Antibody substitutions against heat shock protein 67B2

The target, a protein from Lepeophtheirus salmonis annotated as heat shock protein 67B2, had this sequence: MSMGKQLVTRRIINFFLPDRVRSFASSVVLNPTIDYEEFEKYRKEHSKSVVIVDVRDPDELISPGAISGTVNVPLGEIANAFGELNVNEFSAKYGVEKPNATDPLVFFCLKGIRSQSAMDTVKALGFSNTANYVGSYLDWAEKNKS

The starting antibody Fv had these chains: VH: DVQLQESGPSLVKPSQTLSLTCSVTGDSISNRSWSWIRKFPGNRLEYMGYVSSGGVIRYNPSLKSRISITRDTSKNQYYLDLNSVTTEDTATYYCANLLLDYWGQGTLVTVSA VL: DIVLTQSPATLSVTPGNSVSLSCRASQSVFNLLHWYQQKSHESPRLLIKAGSQRMSGIPSRFSGSGSGTDFTLSINSVETEDFGMYFCQQNINAKYTFGGGTKLEIK

Co-folded model of the target and the binder:
């Protein structure tokens, strides 16, 4: 999956920068429900500070398609990824650094229903700064017809 | 390989606190999330709660006033305390990881006068 | 609360025959349904995760199917070692519930 390589490269660059007070304080506090404009803002302008998780199955990234700047963690893997994998295992499997409990996490799927379940799961595991892009892939694709 | 083993008393009197230990080998307990489950006579399973790798605790609402789950990373152990037990708490108690793919062998605890 | 209803409660079978065990969820659990086997005096063993993913070391005669609310565990050509209890379990939103179980016994 080419997206994982892109995210790993950006994560390596970001990891090189010291995680000072800005990192510790978290620069973005998410509304629990976000729309297309907010999603695109986070995807384009905050890629190193906001982790955007696509909880669809891998075949959905081929058809109907993927959104760049996102990491695929299928819904069935969410509890394992966020609740069981340590930082090294997470990075090895998903190609990005495992988020801390207060790091901003945006979830989406095809229609926003699976991603709500993913969001509720990670909240139950202690992740407090989470959002669901309710319109999800269908809304994004409609607004990105070209 | 991750291995779990329960230990504690096999007999507890009503109104007392049931206290169990899960000893974990093959991984540091701070690297994973850990659960307690019990199986009643008649083969009914009940999920009791977990402690996440980050130390966040969540209990089954039916038990929340009586249950405590804690851990000691220096001993690589986590614990179950269940307060004010009755004969209805007689069960086989299991420790397991969050995903329930690693289980201890189980320990039968009988609550009887 | 998500309730998992397993049927039948007891299933008597002659070794060599095939069986199917049912688990129905009171609302959609997507594919977050898992199957466990528990033999007498043993701990539960995970057979199938996420509806259909057979765990390493589990014989190919075990298979899982379904999604949403209706799930099936199939055992082709039951062997004597297969007798015991079978439980389904779901974990949507990190809230864990179990089905009541199906006892597979020799006919």
């Amino acid at each position: 999956m080419s997206m994982g390589k892109q995210l790993v490269t950006r994560r390596i660059i970001n990891f090189f920068l010291p995680d000072r007070v800005r990192s510790f304080a978290s620069s973005v506090v998410l509304n629990p429900t976000i729309d297309y404009e907010e999603f695109e803002k986070y995807r384009k302008e905050h890629s190193k500070s906001v982790v955007i998780v696509d909880v669809r199955d891998p075949d959905e990234l081929i058809s109907p398609g993927a959104i760049s700047g996102t990491v695929n963690v299928p819904l069935g893997e969410i509890a394992n990824a966020f609740g069981e994998l340590n930082v090294n295992e997470f990075s090895a499997k998903y190609g990005v650094e495992k988020p801390n409990a207060t790091d901003p996490l945006v979830f989406f799927c095809l229609k926003g229903i699976r991603s709500q379940s993913a969001m509720d799961t990670v909240k139950a595991l202690g992740f407090s700064n989470t959002a669901n892009y309710v319109g999800s892939y269908l809304d994004w694709a409609e607004k990105n017809k070209s | 390989d991750v291995q779990l083993q329960e230990s504690g008393p096999s007999l507890v009197k009503p109104s007392q606190t049931l206290s169990l230990t899960c000893s974990v080998t093959g991984d540091s307990i701070s690297n994973r999330s850990w659960s307690w489950i019990r199986k009643f006579p008649g083969n009914r399973l009940e999920y009791m709660g977990y402690v996440s790798s980050g130390g966040v605790i969540r209990y089954n609402p039916s038990l929340k006033s009586r249950i405590s789950i804690t851990r000691d990373t220096s001993k690589n152990q986590y614990y179950l305390d269940l307060n004010s037990v009755t004969t209805e708490d007689t069960a086989t108690y299991y420790c397991a990881n969050l995903l329930l793919d690693y289980w201890g062998q189980g320990t039968l605890v009988t609550v009887s006068a | 609360d998500i309730v998992l209803t397993q049927s039948p409660a007891t299933l008597s079978v002659t070794p060599g025959n095939s069986v199917s065990l049912s688990c129905r969820a009171s609302q959609s659990v997507f594919n977050l349904l898992h199957w466990y086997q528990q033999k007498s005096h043993e701990s539960p063993r995970l057979l199938i995760k996420a509806g259909s993913q057979r765990m390493s070391g589990i014989p190919s005669r075990f298979s899982g199917s379904g999604s949403g609310t209706d799930f099936t565990l199939s055992i082709n050509s039951v062997e004597t070692e297969d007798f015991g209890m079978y439980f389904c379990q779901q974990n949507i939103n990190a809230k864990y519930t179990f089905g009541g179980g199906t006892k597979l016994e020799i006919k």

Every structure and every effect on binding described here was predicted by computation, not measured. Antibody residues are marked HC (heavy chain) or LC (light chain) and numbered sequentially along each chain; unmarked residues belong to the target.

The site was largely helical. The heavy chain faced Ala79, Asn80, Gly83 and Glu84, where HC Arg32 formed a salt bridge, and reached across to Ala124, Leu125 and Gly126. The light chain covered Leu75, Gly76 and the helix running from Ile113 through Thr121.

Round 1. We begin with asparagine in place of LC Ile92, a CDR-L3 residue that rested against Ser117. Predicted binding was improved, and this became the working design. The new amide hydrogen-bonded to Ser117, and LC Phe30 also settled against that serine, although LC Asn93 lost a backbone hydrogen bond to Thr121. A polar partner probably suited the serine hydroxyl better than a hydrocarbon did.

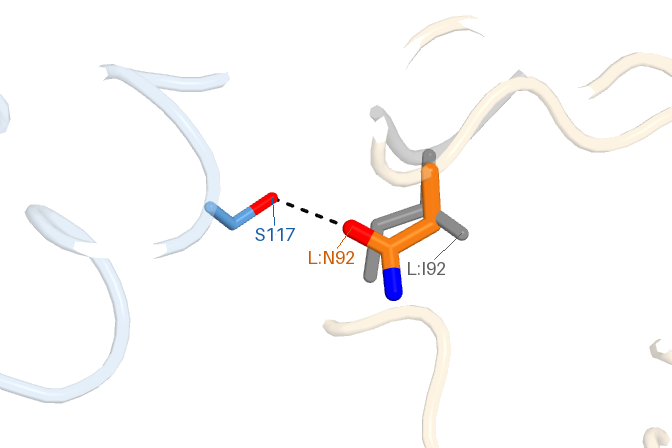
Asparagine in place of LC Ile92 beside Ser117, with the old side chain gray, the new one orange and target residues blue. The close-ups each come from a single predicted structure, whose polar contacts are dashed; a bond that most other predictions lack is treated as absent in the text.

Round 2. In CDR-H2, tyrosine was tried in place of HC Ser52, which touched Leu125 and hydrogen-bonded to its backbone. The calculation strongly disfavored it. No reliable bound arrangement emerged, so there were no new contacts to inspect. The ring may simply have been too large for the space.

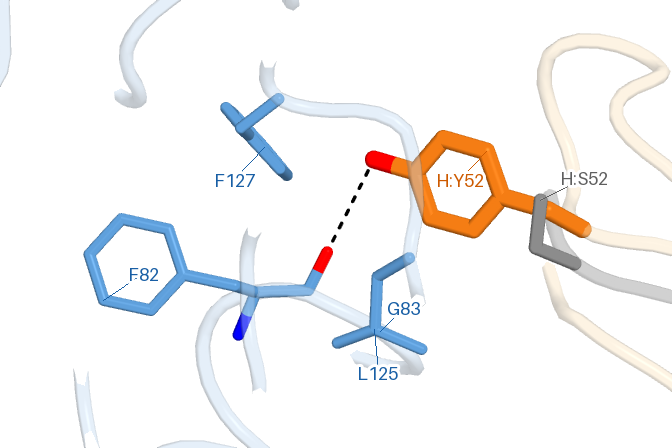
Tyrosine in place of HC Ser52, with Phe82, Gly83, Leu125 and Phe127.

Round 3. Next came leucine in place of HC Asn97, which only grazed Glu84 from CDR-H3. Predicted binding was reduced. Leucine lay against the glutamate, the HC Arg32 salt bridge disappeared, and the negative HC Asp101 ended up near Glu84. The acid had apparently been left in less hospitable surroundings.

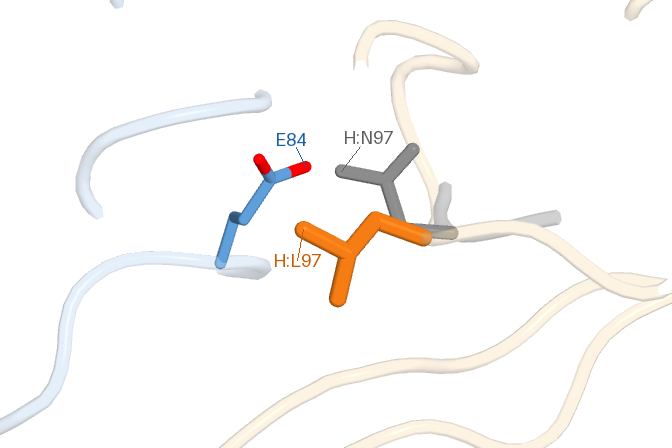
Leucine in place of HC Asn97, next to Glu84.

Round 4. Further along that loop, threonine went in place of HC Leu99, which contacted Ala79, Asn80 and Glu84. This was favored by the calculation and joined the working design. Threonine held on to Ala79 and Asn80 but no longer reached Glu84, and HC Leu98 lost its backbone hydrogen bond there. The contacts alone do not explain the gain, though a smaller, more polar residue may have suited this polar patch.

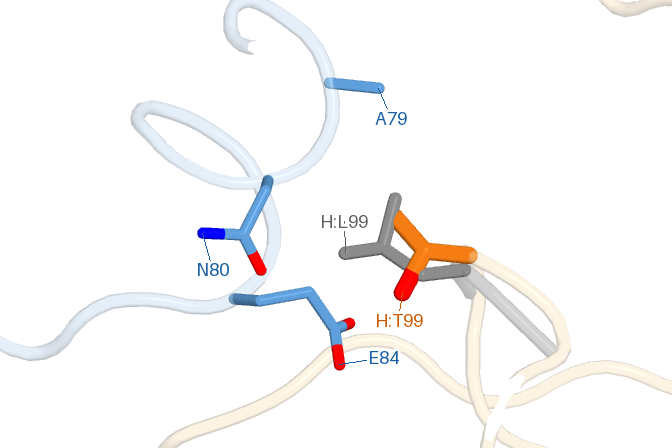
Threonine in place of HC Leu99, with Ala79, Asn80 and Glu84.

Round 5. Serine was put in place of LC Lys95, a CDR-L3 residue without lasting target contact. Predicted binding was essentially unchanged, and lysine stayed. Serine found no partner either, and the return of the HC Leu98 backbone bond to Glu84 brought no evident benefit.

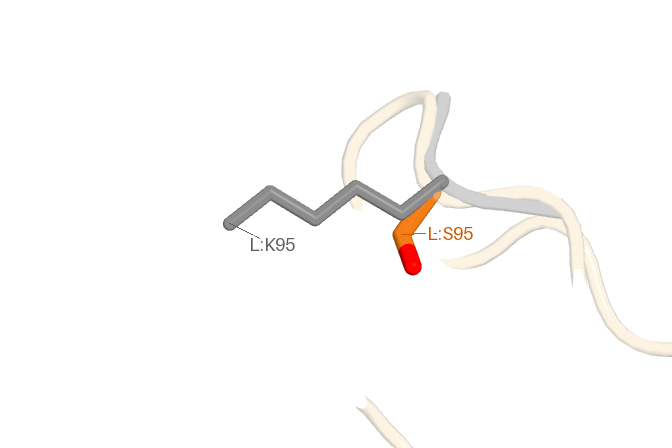
Serine in place of LC Lys95, with no target residue near enough to draw.

Round 6. Four substitutions came together: threonine in place of HC Asn31, arginine in place of HC Tyr50, tyrosine in place of HC Val56 and leucine in place of LC Asn92. In that order, the old residues brushed Glu84 and Asn86, bonded to the Ala124 backbone while touching Leu125, lay on Leu125 and Gly126, and bonded to Ser117. Predicted binding was greatly reduced, and the set was dropped. HC Arg50 preserved the tyrosine's contacts and HC Tyr56 added Ala124, but LC Leu92 could not hydrogen-bond to Ser117. The antibody shifted, and HC Arg32 switched its salt bridge from Glu84 to Glu89. No single substitution could be blamed.

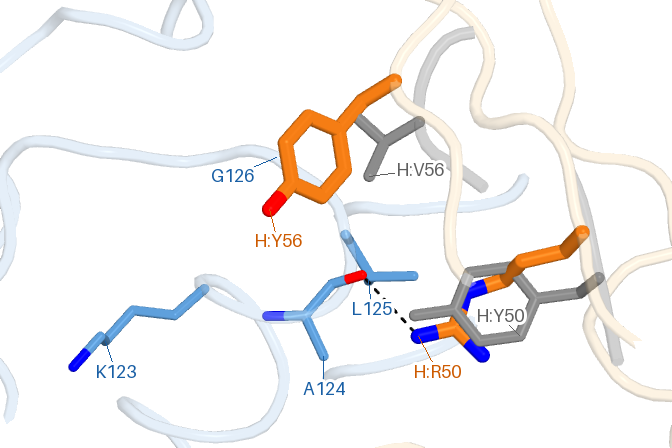
Tyrosine in place of HC Val56 and arginine in place of HC Tyr50, with Lys123, Ala124, Leu125 and Gly126.

Round 7. This round put arginine in place of HC Ser52, the neighbor of Leu125. It was heavily disfavored by the calculation. Arginine hydrogen-bonded to the backbones of Phe82 and Leu125, but brought its positive charge near Lys98. Meanwhile HC Arg32 lost its Glu84 salt bridge, and HC Ser33 lost a backbone bond to Gly83. Bulk, compounded by repulsion, probably outweighed the new bonds.

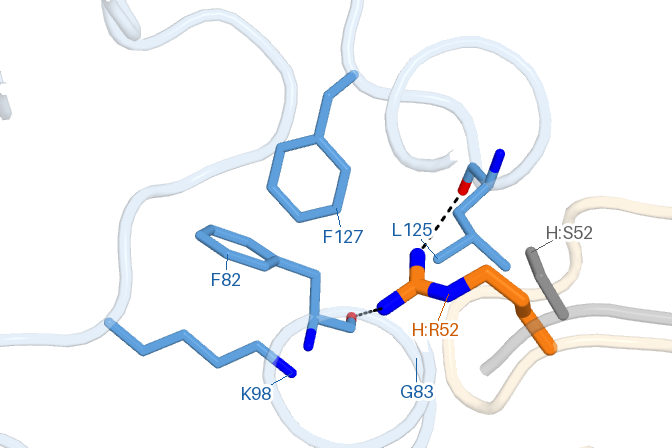
Arginine in place of HC Ser52, with Phe82, Gly83, Lys98, Leu125 and Phe127.

Round 8. Another set combined leucine in place of HC Gly54, isoleucine in place of LC Asn93, leucine in place of LC Ala94 and serine in place of LC Tyr96. LC Asn93 had bonded to Ser117 and touched Asp120, LC Ala94 had skimmed Thr121 and Ala124, and the other two had no consistent contact. Predicted binding was improved, and all four entered the working design. HC Leu54 reached Ala101, Gly126 and Phe127. LC Ile93 rested on Ser117 and Asp120, LC Leu94 covered Thr121, Ala124 and Leu125, and LC Ser96 remained clear of the target. Added nonpolar contact was a plausible cause, but this round could not divide the credit.

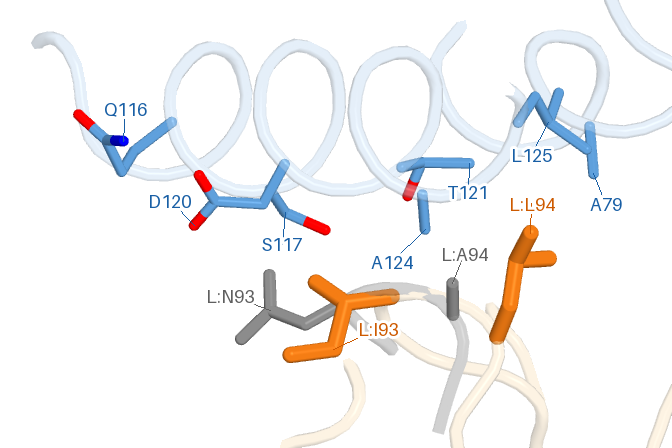
Isoleucine in place of LC Asn93 and leucine in place of LC Ala94, with target residues including Ser117, Asp120, Thr121, Ala124 and Leu125.

Round 9. In CDR-L1, serine stood in place of LC Asn31, which lightly touched Asp57 and Gly76. Predicted binding stayed about level, so asparagine remained. Serine only brushed Gly76, suggesting that this peripheral position contributed little either way.

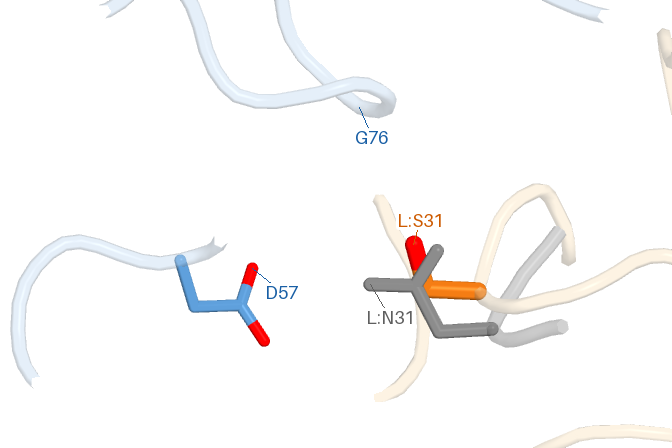
Serine in place of LC Asn31, near Asp57 and Gly76.

Round 10. Glutamine was tested in place of HC Ser52, with its contact and backbone bond to Leu125. The calculation disfavored it. Glutamine kept the contact but not the bond, and both the Glu84 salt bridge and an HC Ser33 bond to Gly83 were lost. Aromatic, charged and neutral polar replacements had all fared worse than serine, pointing to size as the shared problem.

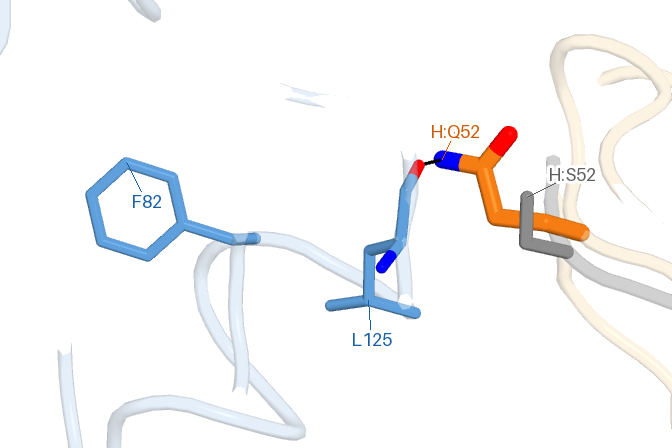
Glutamine in place of HC Ser52, with Phe82 and Leu125.

Round 11. Then came methionine in place of HC Val56, which leaned on Leu125 from CDR-H2. Predicted binding was about the same, and valine was retained. The longer chain also reached Ala124 and Gly126, so extra contact here seemed to be worth little.

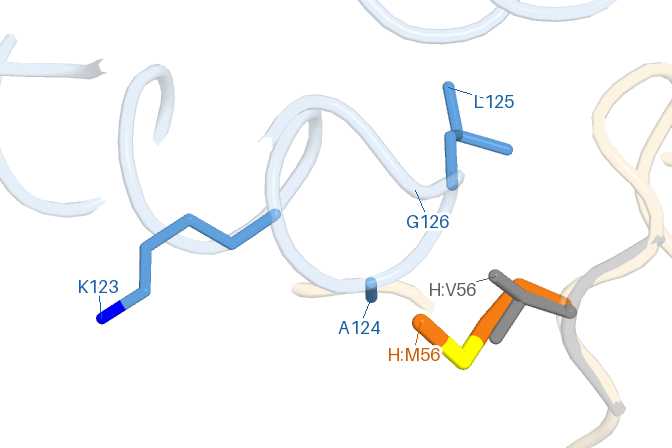
Methionine in place of HC Val56, with Lys123, Ala124, Leu125 and Gly126.

Round 12. In CDR-H1, glycine went in place of HC Ser33, which bonded to the Gly83 backbone through both side chain and backbone, and to Glu84 through its backbone. Predicted binding was reduced. Only the Glu84 bond survived, while the HC Arg32 salt bridge to Glu84 and the LC Asn92 bond to Ser117 also went. Removing the hydroxyl and adding flexibility likely loosened an anchor.

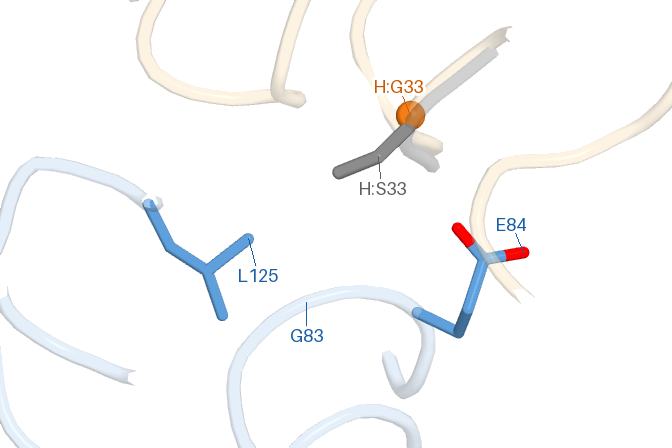
Glycine in place of HC Ser33, with Gly83, Glu84 and Leu125.

Round 13. Alanine was tried in place of HC Val56, again at the contact with Leu125. The calculation had no real preference, and valine stayed. Even a methyl group still touched Leu125. Taken with methionine, this suggested a position tolerant of nonpolar side chains of different lengths.

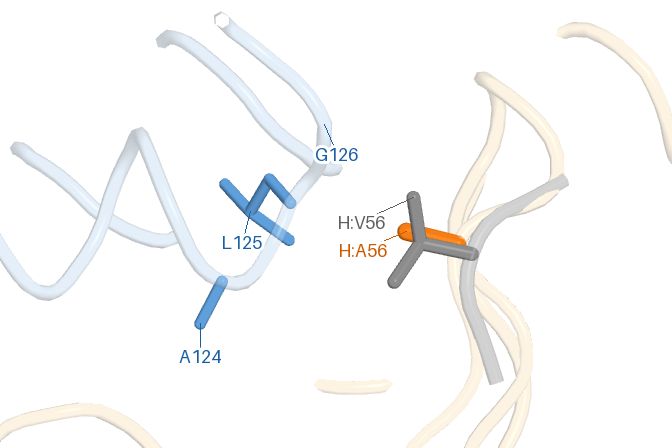
Alanine in place of HC Val56, with Ala124, Leu125 and Gly126.

Round 14. Glycine returned in place of HC Leu54, which lay against Ala101, Gly126 and Phe127. Predicted binding was effectively unchanged, and the working design kept leucine. Glycine made none of those contacts, so they appeared dispensable. The gain in round 8 therefore probably came from the light-chain substitutions, whose individual shares remained unknown.

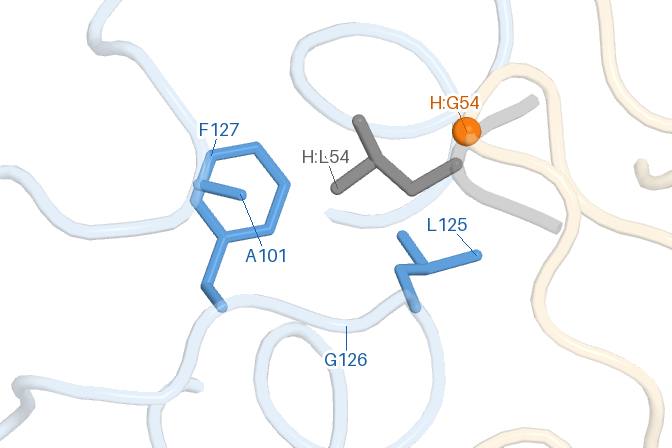
Glycine in place of HC Leu54, with Ala101, Leu125, Gly126 and Phe127.

Round 15. This set comprised proline in place of HC Ser33, glycine in place of HC Ser53, leucine in place of HC Val56 and tyrosine in place of LC Leu32. The old residues respectively bonded to Gly83 and Glu84, grazed Phe82 and Gly83, touched Leu125 and touched Leu75. The calculation strongly disfavored the combination and gave no dependable model of the complex. Proline was a reasonable suspect, since it lacks both serine's hydroxyl and a backbone NH, but its effect was not isolated.

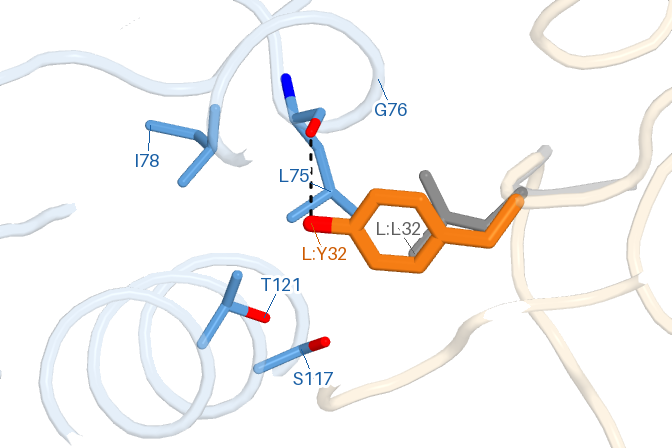
Tyrosine in place of LC Leu32, with Leu75, Gly76, Ile78, Ser117 and Thr121.

Round 16. Histidine was put in place of HC Asn97, which by now both touched and hydrogen-bonded to Glu84. Predicted binding was reduced. The ring touched the glutamate without bonding to it, HC Arg32 turned its salt bridge toward Glu89, and LC Asn92 lost its bond to Ser117. As with leucine, a bulkier residue seemed to disturb the polar network around Glu84.

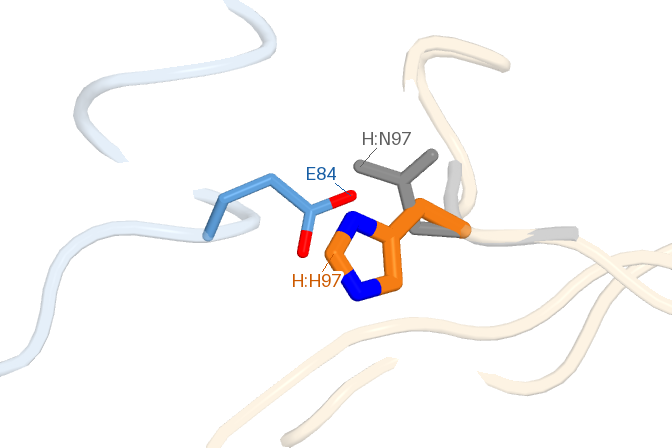
Histidine in place of HC Asn97, next to Glu84.

The best design was thus the one reached in round 8, carrying HC Leu54 and Thr99 with LC Asn92, Ile93, Leu94 and Ser96. Its predicted binding was greatly improved over the start, and its interface was modelled with confidence.

Its sequences were: VH: DVQLQESGPSLVKPSQTLSLTCSVTGDSISNRSWSWIRKFPGNRLEYMGYVSSLGVIRYNPSLKSRISITRDTSKNQYYLDLNSVTTEDTATYYCANLTLDYWGQGTLVTVSA VL: DIVLTQSPATLSVTPGNSVSLSCRASQSVFNLLHWYQQKSHESPRLLIKAGSQRMSGIPSRFSGSGSGTDFTLSINSVETEDFGMYFCQQNNILKSTFGGGTKLEIK

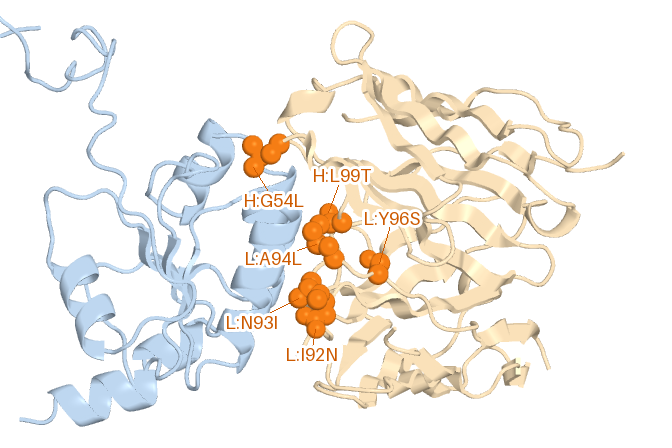
The final complex, with the target pale blue, the antibody pale orange and side chains that differ from the start as orange spheres.

So what did this target want? Around Gly83 and Glu84, the predictions favored a compact polar network: a hydroxyl at HC Ser33, a small amide at HC Asn97 and a positive charge at HC Arg32, whose salt bridge to Glu84 was repeatedly lost in disfavored variants. Threonine was preferred to leucine at HC 99, beside Ala79 and Asn80, and the Leu125 backbone was best met by the small HC Ser52.

On the light chain, the predictions favored a hydrogen-bonding partner for Ser117 at LC 92 and, as part of a group, branched nonpolar residues at LC 93 and 94 along the helix out to Leu125. HC Tyr50, LC Phe30 and LC Leu32 also carried modelled contacts but were never changed alone. HC 54, HC 56, LC 31 and LC 95 tolerated the single substitutions tried. The changes to avoid, by these predictions, were larger side chains at HC 52 or HC 97, loss of the serine at HC 33, and positive charge aimed toward Lys98.